The target is a YqcC-like domain-containing protein from Gammaproteobacteria.

Target sequence: MTSHEALMEALERLVATLRSVDMWRVEEPPAAAFDSQQPFCVDTMELPQWLRYVFVARLETLAETEAPLPATCSVAPAIDTWLKEASPSVRRVVTEAVAEVDRIVTEA

Starting minibinder: SRETREELLERLARNNAKHADEWLAEKMEEAEEELEEDDDLSEEEKAEKREEAEKLYQSAYLAMLLFNTEEELEELARQ

Here is the predicted structure of the unmutated complex.
């Protein structure tokens, strides 16, 4: 299995996880939101919007086109912190799905 | 004026990488100031909170670099 194939499978699992916890069905941010100079676009987007329209969207394109993957990926620690007020099960499953994506990109 | 999603994401990635060092320095300075102002924390508690902030902000810093190749990051560093 190639790194791009493994990445696509992990992204599919992440999307399924986000759907299962009601974090996937979110509106696309306006174009100006993508001018953020803050990590995770925290000043212009909600966490689910960043996950869908920045993180997943970009990585899906890279996987589908077999383009070079990012040099590093370490998003899960921040996701874990952002979800500290969520139920323990939501926090765990979302953080674990993001961590798998992190691992695949980093080890590619 | 009609940018594709890919063009928006490419611009976002480059702008974040360009400002990441400044962002991290500002966040670590703010965290240290907050710890210095809190008279209720022991030195051990301050050390723990400093470590937690460093881990969080390093993760966020790496997220700002996320969609750049190593070559692109090296080019930005030369500017």
């Amino acid at each position: 299995m190639t790194s791009h194939e493994a990445l696509m499978e992990a992204l599919e699992r992440l999307v399924a996880t986000l759907r299962s916890v009601d974090m996937w069905r979110v509106e696309e941010p306006p174009a100006a939101a993508f001018d953020s100079q803050q990590p995770f676009c925290v000043d212009t987007m909600e966490l689910p919007q960043w996950l869908r329209y920045v993180f997943v969207a970009r990585l899906e394109t890279l996987a589908e086109t077999e383009a070079p993957l990012p040099a590093t990926c370490s998003v899960a620690p921040a996701i874990d912190t952002w979800l500290k007020e969520a139920s323990p099960s939501v926090r765990r499953v979302v953080t674990e799905a993001v961590a798998e994506v992190d691992r695949i990109v980093t080890e590619a | 004026s009609r940018e594709t999603r890919e063009e928006l994401l490419e611009r976002l990635a480059r702008n974040n990488a360009k400002h990441a060092d400044e962002w991290l320095a500002e966040k670590m300075e703010e965290a240290e100031e907050e710890l210095e102002e809190d008279d209720d924390l022991s030195e051990e508690e301050k050390a723990e909170k400093r470590e937690e902030a460093e881990k969080l902000y390093q993760s966020a810093y790496l997220a700002m670099l996320l969609f750049n190749t190593e070559e692109e990051l090296e080019e930005l560093a030369r500017q």

All structures and binding outcomes here are a computer model's predictions, not measurements.

Trial 1, R5M+L12F+F67H, scores far below the parent, which is the starting design. In the parent's helix 1, R5 forms a salt bridge with target E28 and lies against Y53, while binder L12 meets target F34, C41 and V54. Binder F67, in the loop after helix 2, rests among target V54, F55, R58 and L59. The variant has no reliable bound structure, and the loss cannot be assigned to one mutation.

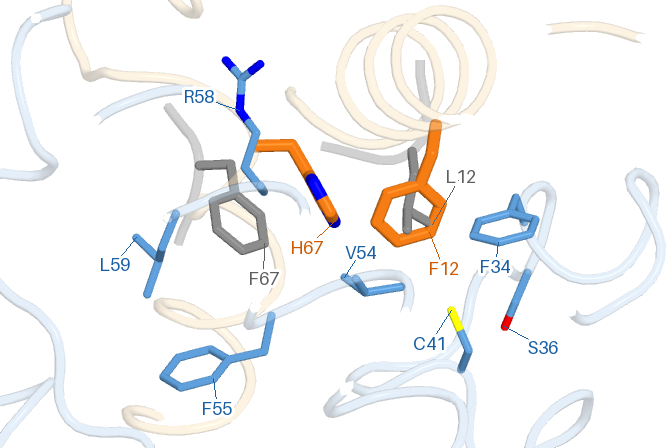
F67H and L12F near target F34, C41, V54 and F55, with old side chains gray, new ones orange and target residues blue. Throughout, dashed lines are the polar contacts of just the one model drawn; the text goes by what most predictions agree on, which may be fewer bonds.

Trial 2, L12M+L56F+L66Q, scores below the parent. Binder M12 keeps target F34 and V54 but loses C41. On helix 2, F56 touches target A78 and T81 as leucine does, while Q66 keeps target F55 and C73 but loses P70. A polar amide may suit that nonpolar patch poorly, though its effect is not isolated.

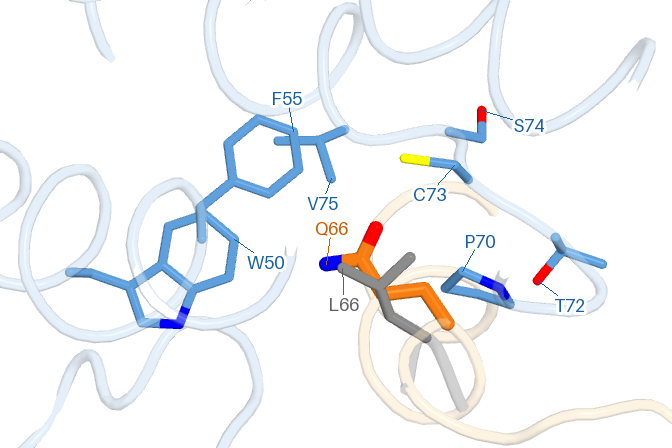
L66Q beside target F55, P70 and C73.

In trial 3, L8F scores far below the parent. The helix 1 leucine sits against target A31 and F34, and with phenylalanine the binder cannot be placed with confidence. The ring may be too bulky for this spot.

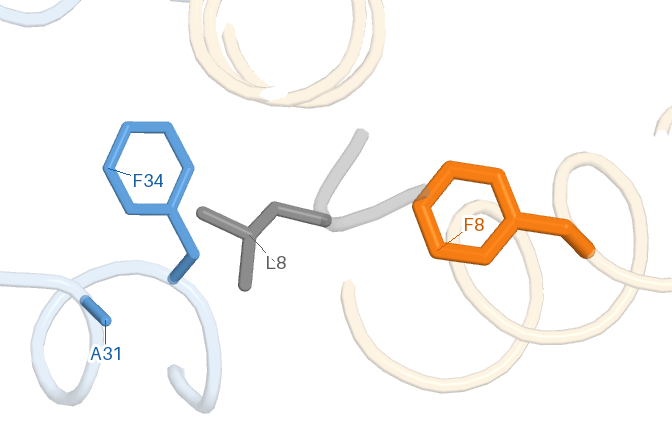
L8F overlaid on the parent's pose, with target A31 and F34.

Trial 4 makes R11D and scores far below the parent. On helix 1, R11 pairs with target D35, so the mutation replaces a salt bridge partner with a short side chain of like charge. No dependable pose emerges to show whether charge, length or aspartate's low helix propensity matters.

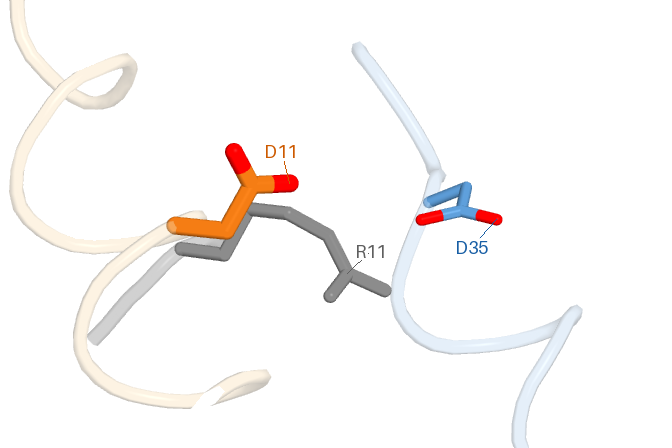
R11D overlaid on the parent's pose, next to target D35.

R11Y, in trial 5, also scores far below the parent. Tyrosine puts a neutral ring where arginine reaches target D35, and the binder's placement again becomes uncertain. The original contact alone does not establish why.

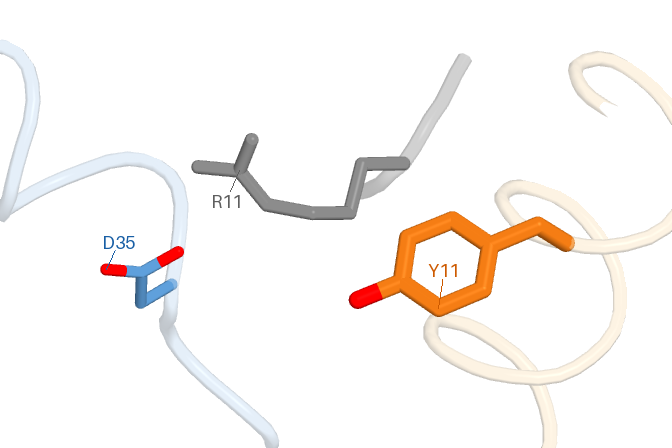
R11Y and target D35, shown in the parent's pose.

Trial 6, L9D+L56S+E70Y, scores far below the parent. Binder L9, on helix 1, nestles against target F34, V54 and R58, and binder L56 covers target A78 and T81, whereas E70 on helix 3 only grazes target A71. The variant yields no trustworthy complex. Making the nonpolar contacts polar is a plausible cause, particularly the placing of a carboxylate beside target F34 and V54.

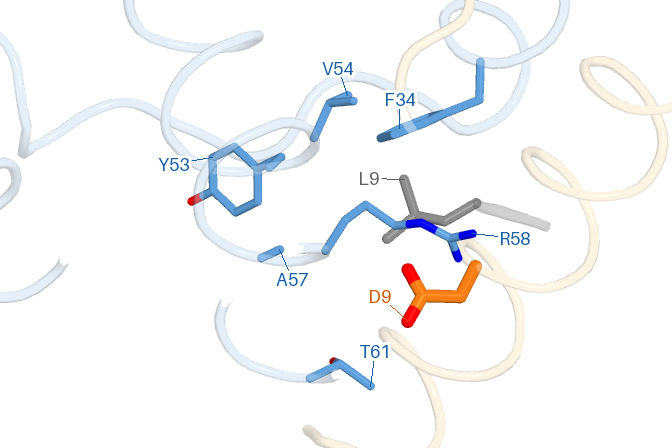
L9D among target F34, V54 and R58.

With L66Y, trial 7 scores far below the parent. Leucine fits against target F55, P70 and C73, while tyrosine leaves the binder without a clear pose. This patch may favor a compact, nonpolar side chain, which would also fit the result with glutamine in trial 2.

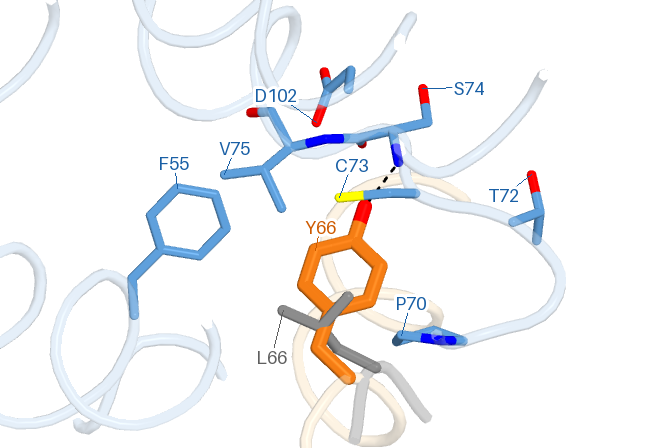
L66Y near target F55, P70, C73 and V75.

Trial 8 combines L8V+L66R+N68L and scores far below the parent. Valine shortens the side chain facing target A31 and F34, and arginine brings a charge to the patch around target F55. The binder's loop residue N68 only brushes target P70 and A71 to begin with. No convincing complex is predicted, and any of these mutations could contribute.

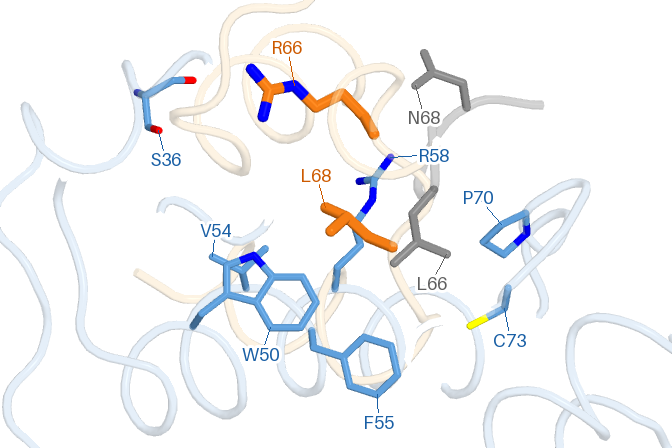
L66R and N68L overlaid on the parent's pose, with target F55, R58, P70 and C73.

Trial 9, A63V, scores above the parent. Alanine on helix 2 touches only target F40, whereas valine also reaches P39, W50 and V75. Binder L66 gains target W50 as well. In exchange, binder L56 loses target A78, and binder S59 loses both its hydrogen bond to the backbone of target S74 and its contact with P77. Filling the hydrophobic hollow with a slightly larger, branched side chain appears to outweigh those losses. The A63V design becomes the parent.

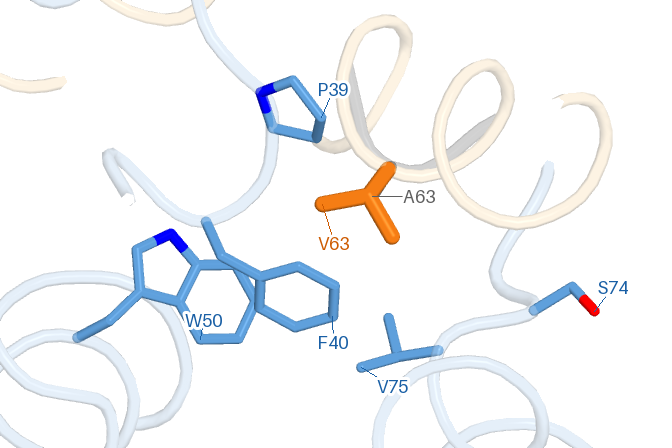
A63V among target P39, F40, W50 and V75.

In trial 10, W23F+F67Y+E70D scores far below the new parent. F23 on helix 1 retains target P39, and binder D70 stays at the fringe of target A71. The larger change is at binder Y67, which keeps target V54 and hydrogen bonds to W50 but no longer lies against F55, R58 or L59, although it makes a backbone hydrogen bond with R58. The parent's salt bridge from binder E10 to target R58 also disappears. The new hydrogen bonds seem not to repay these losses.

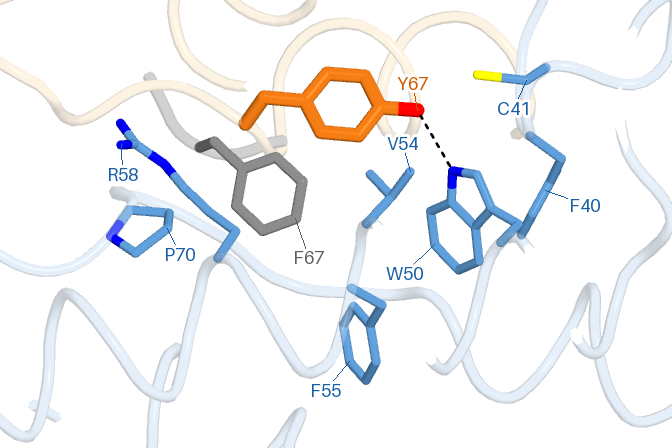
F67Y with target W50, V54, F55 and R58.

Trial 11, E6F+R11E+F67Q, scores far below the parent. It replaces the helix 1 glutamate lying against target T61, reverses the charge facing target D35, and swaps the ring beside target F55 and L59 for an amide. The bound arrangement is unresolved, and the effects cannot be separated in this variant.

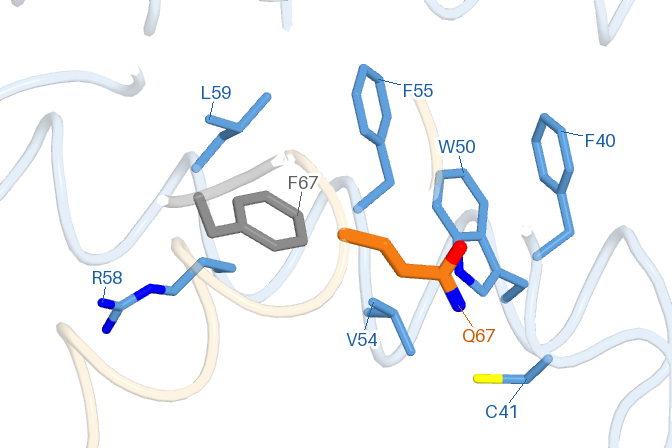
F67Q overlaid on the parent's pose, near target V54, F55, R58 and L59.

L12F+M64V+F67N, in trial 12, scores far below the parent. Binder position 12 grows beside target F34, C41 and V54, the helix 2 methionine on target P39 gives way to a shorter valine, and binder position 67 turns small and polar. There is no reliable pose to inspect, but crowding at one site and lost hydrophobic surface at the others are possible explanations.

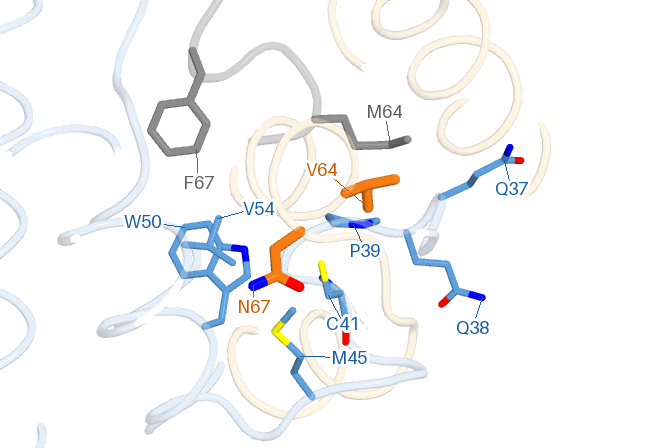
F67N and M64V near target Q38, P39, W50 and V54.

Trial 13 makes R11E alone and scores about level with the parent, which is retained. Binder E11 loses the salt bridge to target D35 and finds no lasting partner, and binder L12 loses target F34. The bridge therefore looks dispensable in this parent, which points to E6F, F67Q or the combination for the drop in trial 11. The contacts do not explain why R11D and R11Y fare so much worse, although both are made in a parent lacking V63.

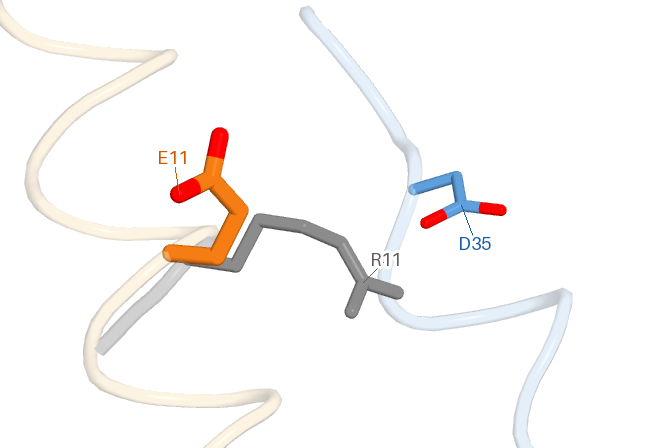
R11E beside target D35.

Trial 14, N68I, scores far below the parent. In this parent, the backbone of binder N68 hydrogen bonds to the backbone of target A71, and I68 keeps that bond, so the contacts leave the drop unexplained. One possibility is that a beta-branched residue strains the loop.

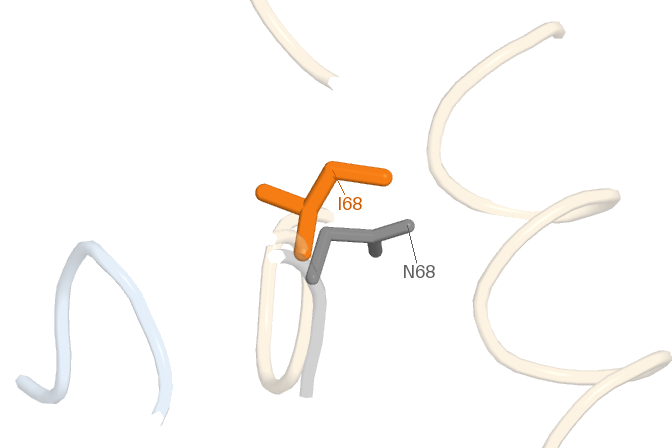
N68I in the binder's loop, with no target residue near enough to draw.

Trial 15, L9I+L56F+N68A, scores above the parent. Binder I9 preserves the contacts with target F34, V54 and R58. Binder F56 keeps target T81 and extends to W82, while binder A68 gives up the backbone bond to target A71 and has no consistent contact. Elsewhere, binder M64 gains target Q38, and binder F67 trades target V54 for P70. Binder V63 and L66 lose target P39 and W50, respectively.

The aromatic contact with target W82 is a plausible source of the gain, but no mutation is isolated, and L56F also appears in the lower-scoring trial 2, where it does not reach W82. All three mutations join A63V in the new parent.

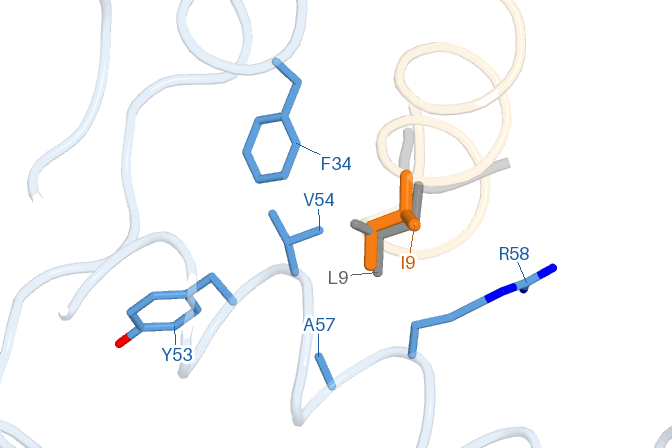
L9I among target F34, Y53, V54 and R58.

In trial 16, F56Y+M64L+F67H scores far below that parent. Binder Y56 no longer holds target T81 and W82, and binder L64 keeps target P39 but loses Q38. Binder H67 touches target V54 and makes a backbone hydrogen bond with R58, in place of phenylalanine's packing against F55, R58, L59 and P70. Binder V63 regains target P39, but binder E6 loses its salt bridge to target R58. More polar rings appear to be poor substitutes for these phenylalanines, though their separate costs are unknown.

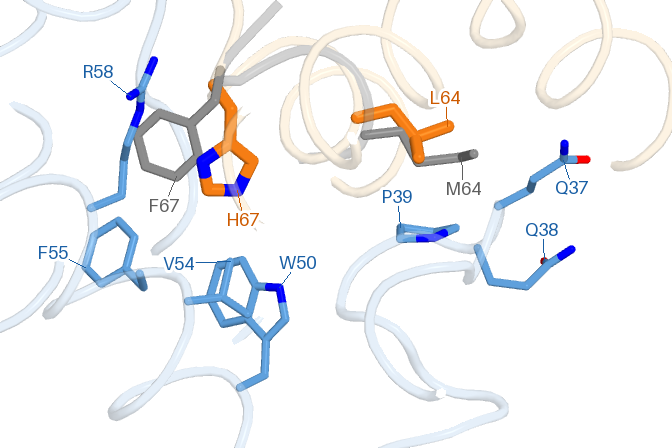
F67H and M64L with target Q38, P39, V54, F55 and R58.

The best design overall comes from trial 15. It carries L9I+L56F+A63V+N68A, scores far above the starting design and has a confidently predicted interface.

Final minibinder: SRETREELIERLARNNAKHADEWLAEKMEEAEEELEEDDDLSEEEKAEKREEAEKFYQSAYLVMLLFATEEELEELARQ

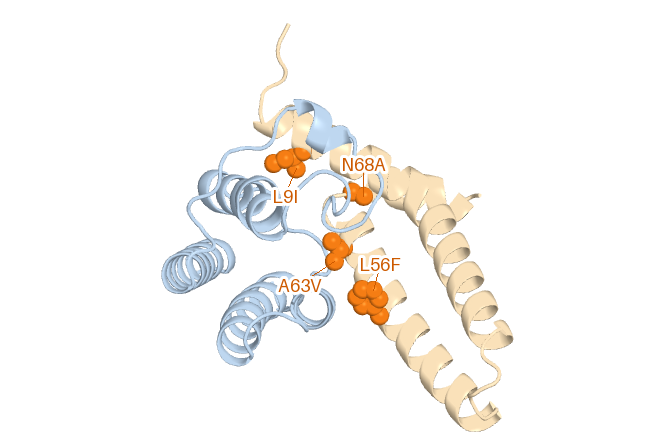
The whole final complex, with the target pale blue, the binder pale orange and the side chains changed from the start as orange spheres.

The predictions favor closely fitted nonpolar side chains along binder helices 1 and 2 and the following loop. The clearest gain is valine at 63, facing target F40, W50 and V75. Around it, the favored design has leucine at 66 against target F55, P70 and C73, phenylalanine at 67 against target F55, R58, L59 and P70, and phenylalanine at 56 against target T81 and W82. Binder W23, A60 and M64 cover target P39. On helix 1, aliphatic residues at 8, 9 and 12 gather around target F34. Salt bridges border this core, from binder R5 to target E28 and from binder E6 and E10 to target R58, while the one from binder R11 to target D35 appears optional with V63 present.

The predictions disfavor phenylalanine at binder position 8, tyrosine at 66, isoleucine at 68 and, at least in the starting design, aspartate or tyrosine at 11. Evidence from combined mutations also argues against polar residues at 9, 56 and 66 and against replacing L12. Every variant that replaces binder F67 scores far below its parent, always alongside other mutations, so predicted binding favors keeping that ring's hydrophobic packing over trading it for hydrogen bonds.